# How a Two-Helix Binder Meets an Acidic Patch on a Ferredoxin-Type Domain

## The target and its site

The target was a 2Fe-2S ferredoxin-type domain-containing protein, possibly one domain of a longer chain. Proteins of this family hold an iron-sulfur cluster and carry electrons. The binder was a 65-residue minibinder whose contacts came from two helices, called helix 1 and helix 2 here.

Target sequence: MTDIRRADVLDPEAPDTADPRIVVIDRDGEHHRLDWEPDQSLMEVLRDNGLPILASCGGTASCATCHVFLDPQVTAELGERSEDEQELLEETESFDTARSRLSCQVERSTALDGITVTLAPEE

Starting binder sequence: GPYYLYYKYKYIRMKTIFLLRYIRMKIRRLGGEKARRLMRKYRRIKRKIMEKFRYLRRKIMRLMQ

Co-folded model of the target and the binder:
């Protein structure tokens, strides 16, 4: 939240100082700052913004084509992957225990405001 | 050569994954508590196998440098 005293002087409706948008690093290393809407999974954010994520199973955790990397701290805060998600991720060559998630299994929350998401290599 | 090793690695990994998926299907067809217990064992074993493949891949890629 912006300091109220400063808001009084400049703009009382000034937004919070933290940017809630996520930063997506694509496979070419380009950074994309994206809005995450309440009704979207992380996979849907990526697809709806034209990022090259292939969600062959449509977000049902039946494939690993929506594989992303999150910072280890973020991954730890999300809790354990489901058994199905874990199994699918472990089949990938790029699986990283500390960072790997299926983006279709990641729902929006304020704990995820401002995170960085990296697209996993195509396999 | 090391490129031959990478080819063999990919082939053996592919066949192993197909076999694991076949075993998974057989376990799930059992149903009930027996299937759940066997799936836990299956997942632990598969995890170790896939970890070994990823380790082996890293070694082969190092040789290809």
């Amino acid at each position: 939240m912006t300091d109220i005293r400063r808001a009084d002087v400049l703009d009382p409706e000034a937004p919070d100082t933290a940017d809630p948008r996520i930063v997506v690093i694509d496979r070419d290393g380009e950074h994309h700052r994206l809005d995450w809407e309440p009704d979207q999974s992380l996979m849907e954010v990526l697809r709806d913004n034209g990022l090259p994520i292939l969600a062959s199973c449509g977000g049902t955790a039946s494939c690993a084509t929506c594989h992303v990397f999150l910072d280890p701290q973020v991954t730890a805060e999300l809790g354990e992957r489901s058994e199905d998600e874990q199994e699918l991720l472990e089949e990938t060559e790029s699986f990283d225990t500390a960072r790997s998630r299926l983006s279709c299994q990641v729902e929006r929350s304020t704990a995820l405001d401002g995170i960085t998401v990296t697209l996993a290599p195509e396999e | 050569g090391p490129y031959y090793l990478y080819y063999k690695y990919k082939y053996i990994r592919m066949k192993t994954i197909f076999l694991l998926r076949y075993i998974r299907m057989k376990i799930r067809r059992l149903g009930g508590e027996k299937a759940r217990r066997l799936m836990r064992k299956y997942r632990r074993i598969k995890r170790k196998i896939m970890e070994k493949f990823r380790y082996l891949r890293r070694k082969i890629m190092r040789l290809m440098q």

The site was a strongly acidic stretch of the target: a helical part with Glu83, Asp84, Glu87, Leu88, Glu90 and Glu91, then a loop with Thr92, Glu93 and Phe95. The starting binder met it largely with positive side chains. On helix 1, Arg24 paired with target Asp84 and Glu87, and Arg21 with Glu91. On helix 2, Arg43, Lys46, Arg47 and Arg57 paired with glutamates from Glu83 to Glu93, while Arg54 reached the loop.

All structures and effects described here were computed, not measured in an experiment. Each variant was compared with the parent sequence, meaning the best design so far.

## Helix 2 at positions 42 and 36

The first variant carried Tyr42→Trp. Its predicted consequence for complex formation was no real difference, so the parent sequence kept Tyr42. In the parent, Tyr42 only grazed target Glu87; Trp42 lay firmly against it. Meanwhile binder Arg24 lost its salt bridge with Asp84. The larger aromatic surface may have been offset by that lost charge pairing.

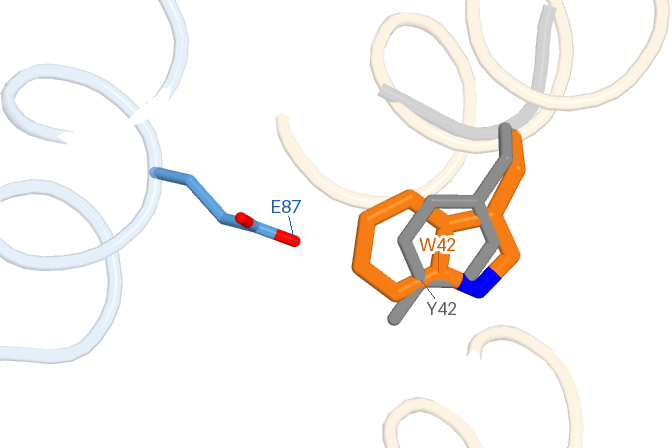
Close-up of Tyr42→Trp near target Glu87, with the old side chain in gray, the new one in orange and the target residue in blue. Each close-up shows one of several predicted models, with close polar atoms joined by dashes; the text follows the consensus of the predictions, so the two can differ.

Variant Arg36→Glu was predicted to behave as an improved binder, and Glu36 was carried forward. Position 36 lies on helix 2 but had no steady contact with the target before or after the edit, so the interface does not explain the gain. One inference is that swapping a positive charge for a negative one eased repulsion within a binder crowded with arginine and lysine.

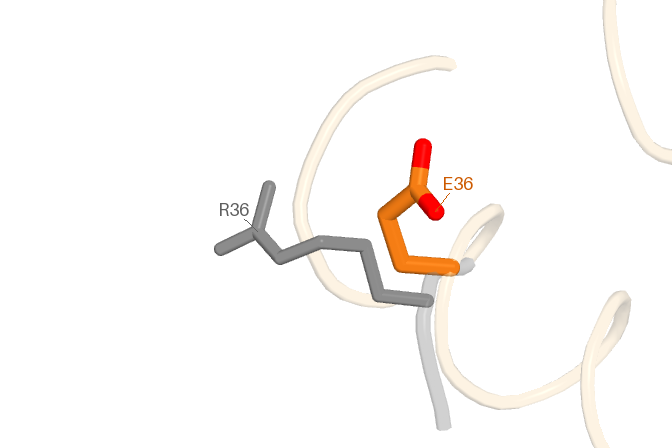
Close-up of Arg36→Glu, with no target residue close enough to be drawn.

## Around Glu91 and Glu93

With Arg57→Asn, predicted binding improved over the parent sequence, and Asn57 was kept. Arg57, on helix 2, had both packed against target Glu93 and formed a salt bridge with it. Asn57 kept the packing but gave up the charge pairing. At the same time, binder Tyr9 on helix 1 began to pack on Glu93. The smaller asparagine may have left room for that tyrosine, which would outweigh one salt bridge at a glutamate that other binder residues already served.

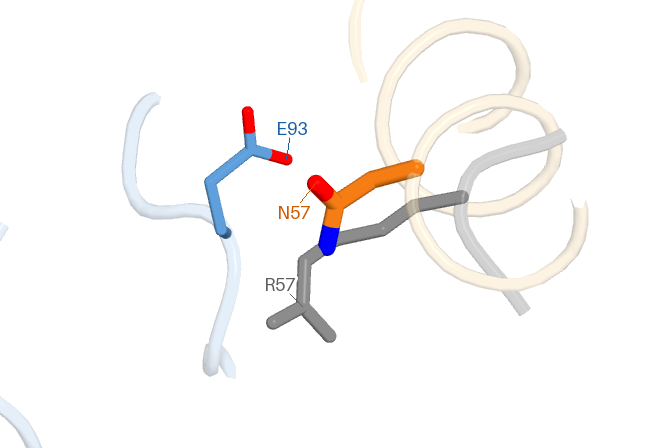
Close-up of Arg57→Asn beside target Glu93.

The Ile17→Val change hurt predicted binding badly, and Ile17 stayed. This helix 1 residue made only marginal contact with target Glu91, and so did valine. Elsewhere, Arg24 lost its salt bridge with Asp84, but the same loss had accompanied the neutral Tyr42→Trp edit, so it is not a sufficient explanation. Valine is slightly smaller than isoleucine, yet the contacts do not show why that mattered so much.

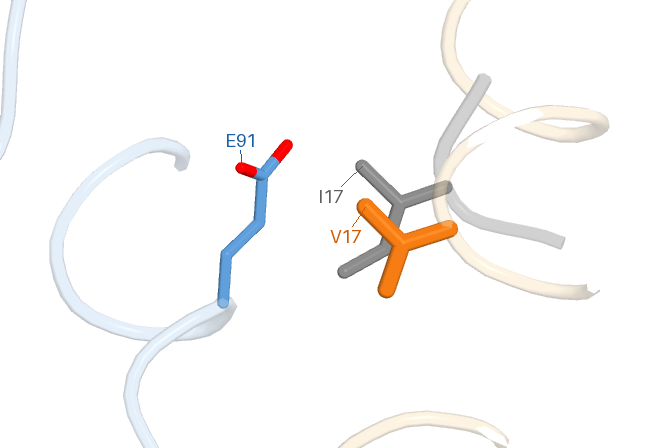
Close-up of Ile17→Val near target Glu91.

Were the binder to take on Arg13→Lys/Phe18→Met, the predicted result would be an improvement in binding; both edits joined the parent sequence. On helix 1, Lys13 reproduced what Arg13 had been doing: a side-chain hydrogen bond to the backbone of target Glu91, plus packing and a salt bridge with Glu93. Position 18 had no steady target contact with either residue. Nearby, Ile17 gained packing on Glu91 and Arg43 gained packing on Glu87, while Arg24 and Lys46 lost theirs on Glu87. This exchange does not clearly account for the gain, and the two edits were not separated.

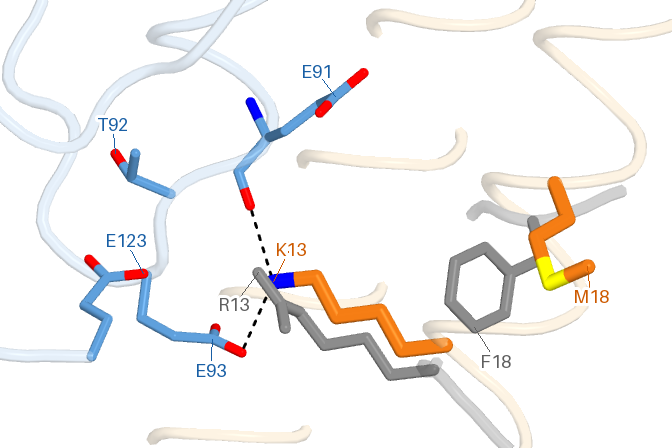
Close-up of Arg13→Lys/Phe18→Met, with target Glu91, Thr92, Glu93 and Glu123 drawn.

## Along Glu83, Glu87 and Glu90

Next came Arg43→Lys/Arg47→Ser/Phe53→Val, all on helix 2, and the predicted consequence for complex formation was a large loss. The parent sequence was unchanged. Arg43 had packed on and paired with both Glu83 and Glu87; Lys43 held only Glu83. Arg47 had packed on and paired with Glu90, which Ser47 hardly touched. Phe53 had made slight contact with Glu93, and Val53 made none. Tyr9 also lost its packing on Glu93. New contacts appeared too, including a salt bridge from Lys10 to Glu93 and a hydrogen bond from Tyr42 to Glu87, but they evidently did not compensate. Serine's small, uncharged side chain could not replace arginine's pairing, though the share owed to each edit is unknown.

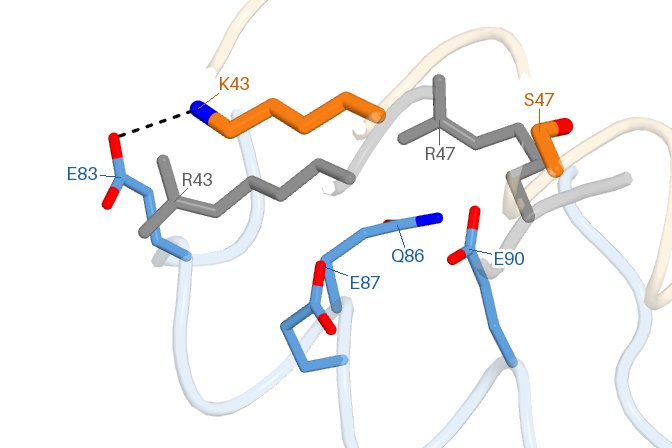
Close-up of Arg43→Lys/Arg47→Ser, with target Glu83, Gln86, Glu87 and Glu90 drawn.

Variant Leu20→Phe/Lys46→Ser/Asn57→Arg was predicted to behave as a severely compromised binder and was not adopted. The model did not settle on a reliable arrangement, so its new contacts cannot be read. In the parent, Lys46 on helix 2 paired with Glu87 and Glu91 and packed on Glu91, Asn57 packed on Glu93, and Leu20 on helix 1 had no steady target contact. Short, uncharged Ser46 could not have formed those salt bridges, which may have contributed to the loss.

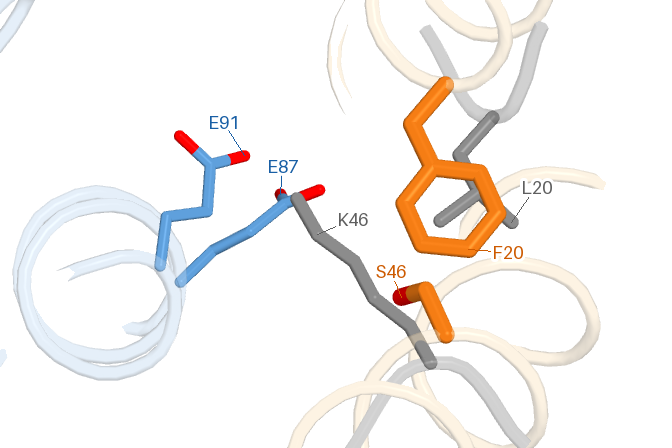
Close-up of Lys46→Ser/Leu20→Phe near target Glu87 and Glu91.

## Both helices against the acidic face

With Lys13→Arg/Ala35→Gly/Asn57→Arg, predicted binding deteriorated against the parent sequence, which therefore stood. Arg13 kept its hydrogen bond to the backbone of Glu91 and its packing on Glu93, but not the salt bridge with Glu93. Arg57 supplied a salt bridge to that same glutamate, and Lys10 added another. Yet Tyr9 lost its packing there, as might be expected if the bulkier arginine crowded it. Position 35 had no steady target contact. The three edits cannot be ranked by blame.

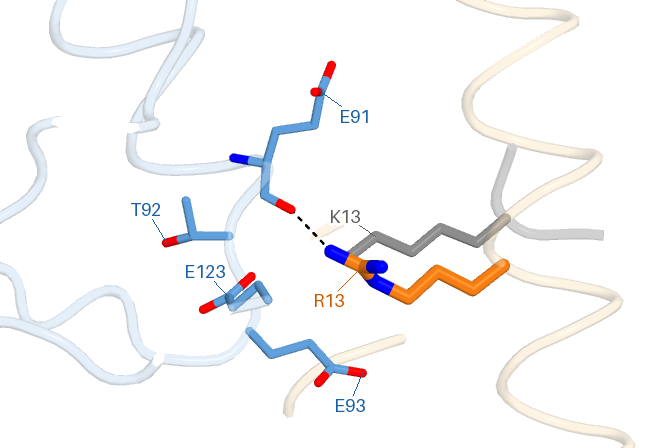
Close-up of Lys13→Arg, with target Glu91, Thr92, Glu93 and Glu123 drawn.

The Ile17→Tyr/Arg24→Lys/Lys46→Tyr change hurt predicted binding severely, and none of it was kept. No dependable arrangement emerged, leaving only the parent's contacts as a guide: Ile17 packed on Glu91, Arg24 paired with Asp84 and Glu87, and Lys46 paired with Glu87 and Glu91. Lys24 kept the positive charge, whereas Tyr46 removed one. The much larger Tyr17 may also have been hard to fit, but the combination isolates neither effect.

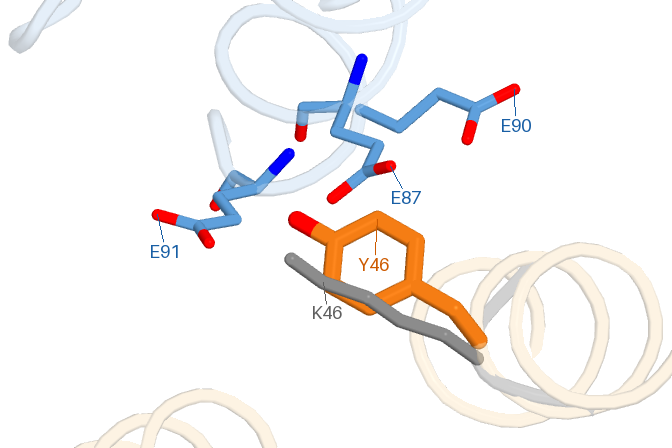
Close-up of Lys46→Tyr, the variant laid onto the earlier design's pose, with target Glu87, Glu90 and Glu91 drawn.

Were the binder to take on Arg24→Asn/Arg54→His, the predicted result would be a large loss of binding, so both arginines remained. Again the modelled arrangement was too uncertain to interpret. Arg24 on helix 1 had paired with Asp84 and Glu87. Arg54 on helix 2 had used its side chain to hydrogen-bond to the backbone of Glu90 while packing on Glu93 and Phe95. Asparagine carries no charge, so the pairing from position 24 could not have survived; the effect of His54 is not separable.

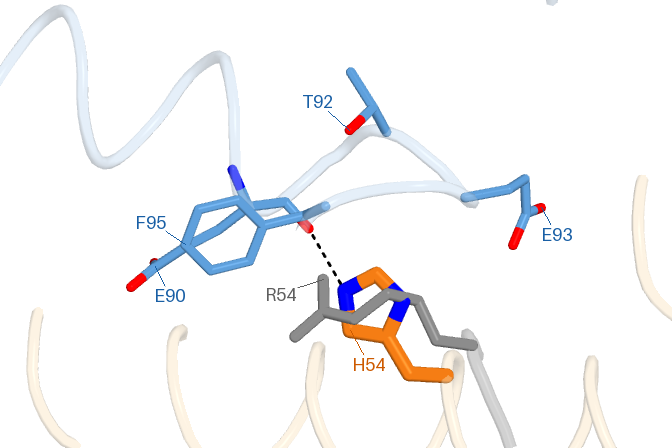
Close-up of Arg54→His, with target Glu90, Thr92, Glu93 and Phe95 drawn.

Asn57→Leu was a single edit, and its predicted consequence for complex formation was a large loss. Asn57 was retained. Leu57 still packed on Glu93, but its neighbors on helix 1 fared poorly: Tyr9 lost both its hydrogen bond and its packing there, and Lys13 lost its salt bridge. A new salt bridge from Lys10 did not make up for this. Leucine is bulkier than asparagine and nonpolar, a plausible mismatch beside a charged glutamate.

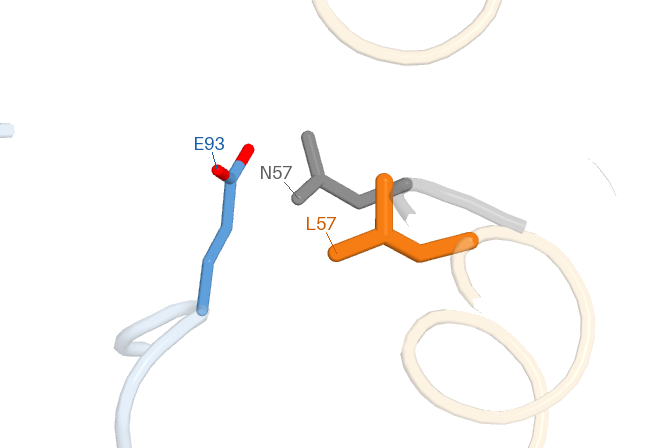
Close-up of Asn57→Leu beside target Glu93.

## The center of the acidic helix

Variant Leu20→Phe/Lys46→His/Arg47→Glu was predicted to behave as an improved binder, and all three edits were carried forward. His46 exchanged the lysine's salt bridges for hydrogen bonds to Glu90 and Glu91 and packing across Glu87, Glu90 and Glu91. Glu47 still packed on Glu90 but placed like charges close together, normally an unfavorable feature. Phe20 had no steady target contact. On helix 1, Arg21 gained a salt bridge with Glu87 and Arg28 gained one with Asp84, while Arg24 shed its own to Asp84 and Arg43 let go of Glu87. A polar aromatic ring at position 46 may have suited this crowded surface, but the gain belongs to the set.

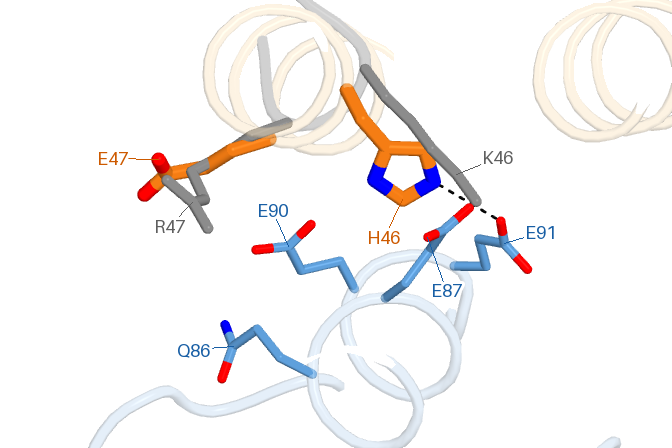
Close-up of Lys46→His/Arg47→Glu, with target Gln86, Glu87, Glu90 and Glu91 drawn.

With Arg24→Tyr alone, predicted binding deteriorated sharply against the parent sequence, and Arg24 stayed. It had packed on Glu87 and formed a salt bridge with it. The variant gave no trustworthy arrangement, but tyrosine has no positive charge with which to replace that pairing, the likeliest reason for the loss.

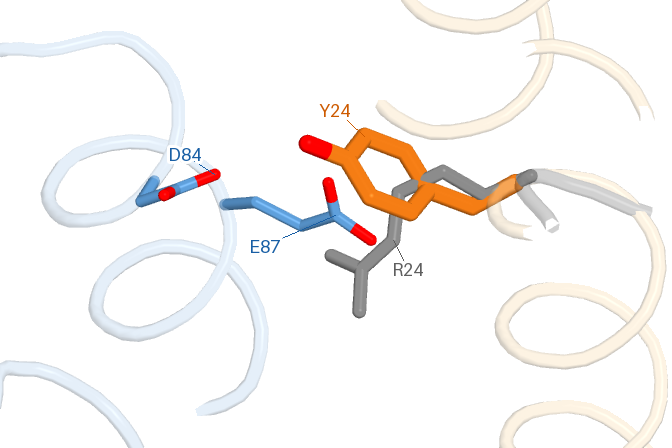
Close-up of Arg24→Tyr, the variant laid onto the earlier design's pose, with target Asp84 and Glu87 drawn.

## From Asp84 to Phe95

The Lys13→Tyr/Arg28→Leu/Phe53→Ala change hurt predicted binding greatly and was dropped. Its modelled arrangement was not reliable either. Lys13 had hydrogen-bonded to the backbone of Glu91 and paired with Glu93, Arg28 had paired with Asp84, and Phe53 had touched Glu93 lightly. The first two edits removed positive charges facing acidic residues, a reasonable partial explanation, though the edits were not tested apart.

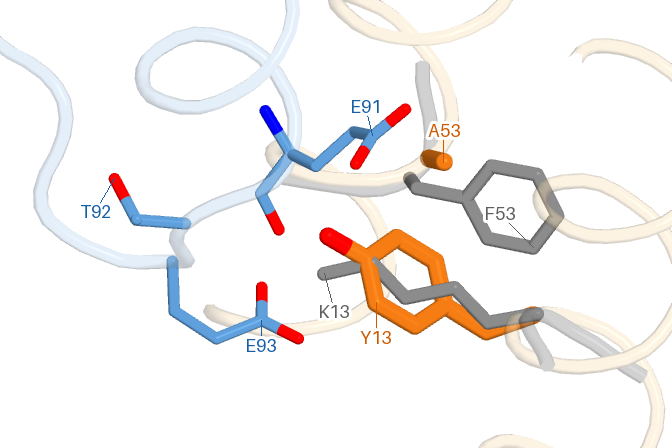
Close-up of Lys13→Tyr/Phe53→Ala, the variant laid onto the earlier design's pose, with target Glu91, Thr92 and Glu93 drawn.

Were the binder to take on His46→Asn, the predicted result would be a loss of binding, so His46 remained. Asn46 packed only on Glu87, without the hydrogen bonds to Glu90 and Glu91 or the packing on them. Arg21 also lost its salt bridge with Glu87. Asparagine is polar but smaller and has no ring, which probably limited its coverage of the three glutamates.

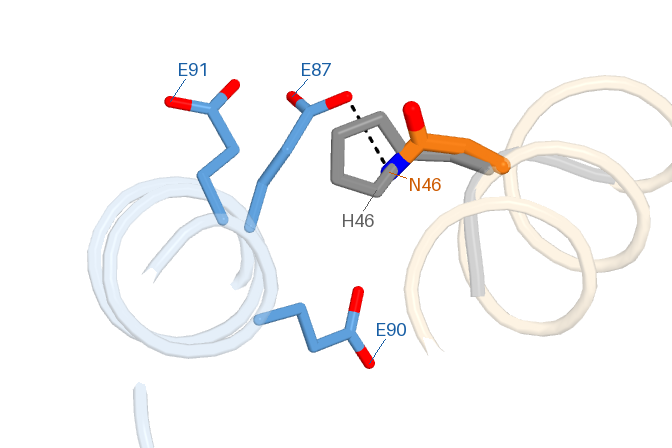
Close-up of His46→Asn, with target Glu87, Glu90 and Glu91 drawn.

For Tyr42→Gln/Glu47→Asp/Arg54→Leu, the predicted consequence for complex formation was a large loss, and the parent sequence stood. No new contacts could be read with confidence. Tyr42 had by then been hydrogen-bonded to Glu87 and packed on it, Glu47 had packed on Glu90, and Arg54 had held the backbone of Glu90 and packed on Glu93 and Phe95. Leucine cannot form a side-chain hydrogen bond, so that anchor must have gone, but the other edits may have contributed.

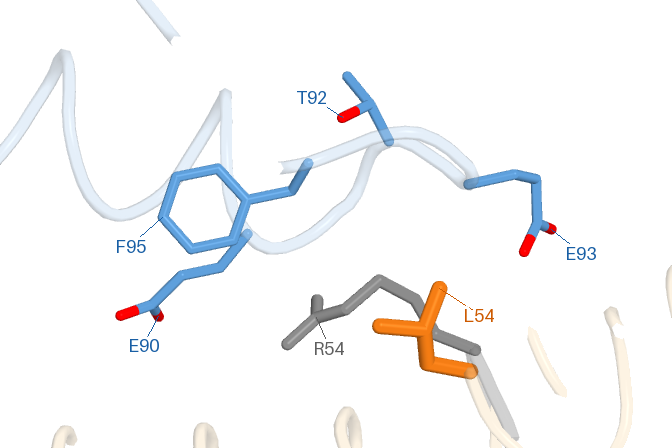
Close-up of Arg54→Leu, the variant laid onto the earlier design's pose, with target Glu90, Thr92, Glu93 and Phe95 drawn.

## The assembled interface

The best design overall was the one that gained Phe20, His46 and Glu47, on top of the earlier Lys13, Met18, Glu36 and Asn57. It was predicted to bind far better than the starting design, in an arrangement modelled with confidence.

Final binder sequence: GPYYLYYKYKYIKMKTIMLFRYIRMKIRRLGGEKAERLMRKYRRIHEKIMEKFRYLNRKIMRLMQ

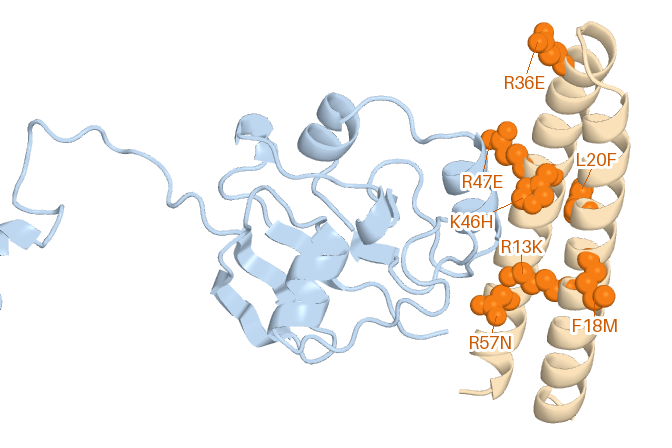
The whole final complex, with the target in pale blue, the binder in pale orange and the side chains that differ from the start as orange spheres.

## What this target wants from a binder

The predictions favor positive charge placed precisely along the acidic helix. Position 24 gives the clearest case: arginine paired with Glu87, and losing it to tyrosine alone was very costly. Asparagine and even lysine there also appeared in failing combinations. Arg21, Arg28 and Arg43 make similar pairings in the final model, with less direct evidence. Position 13 favors a positive side chain that reaches the backbone of Glu91; lysine and arginine both did so.

More charge was not always better. At position 57, small, polar asparagine was favored over arginine's extra salt bridge and over leucine, seemingly because it leaves Tyr9 its place on Glu93. At position 46, histidine was favored over asparagine, while serine and tyrosine appeared only in combinations that failed. Position 17 favors isoleucine, for reasons the contacts leave open.

Position 54 favors an arginine that grips the backbone of Glu90 and covers Phe95, though both replacements came with other edits. Position 42 accepts tyrosine or tryptophan. Glu47 was tolerated within a winning set, which is not evidence that negative charge helps there. What the predictions advise against is removing the charge at position 24, putting bulk at position 57, and trimming the side chain at position 46.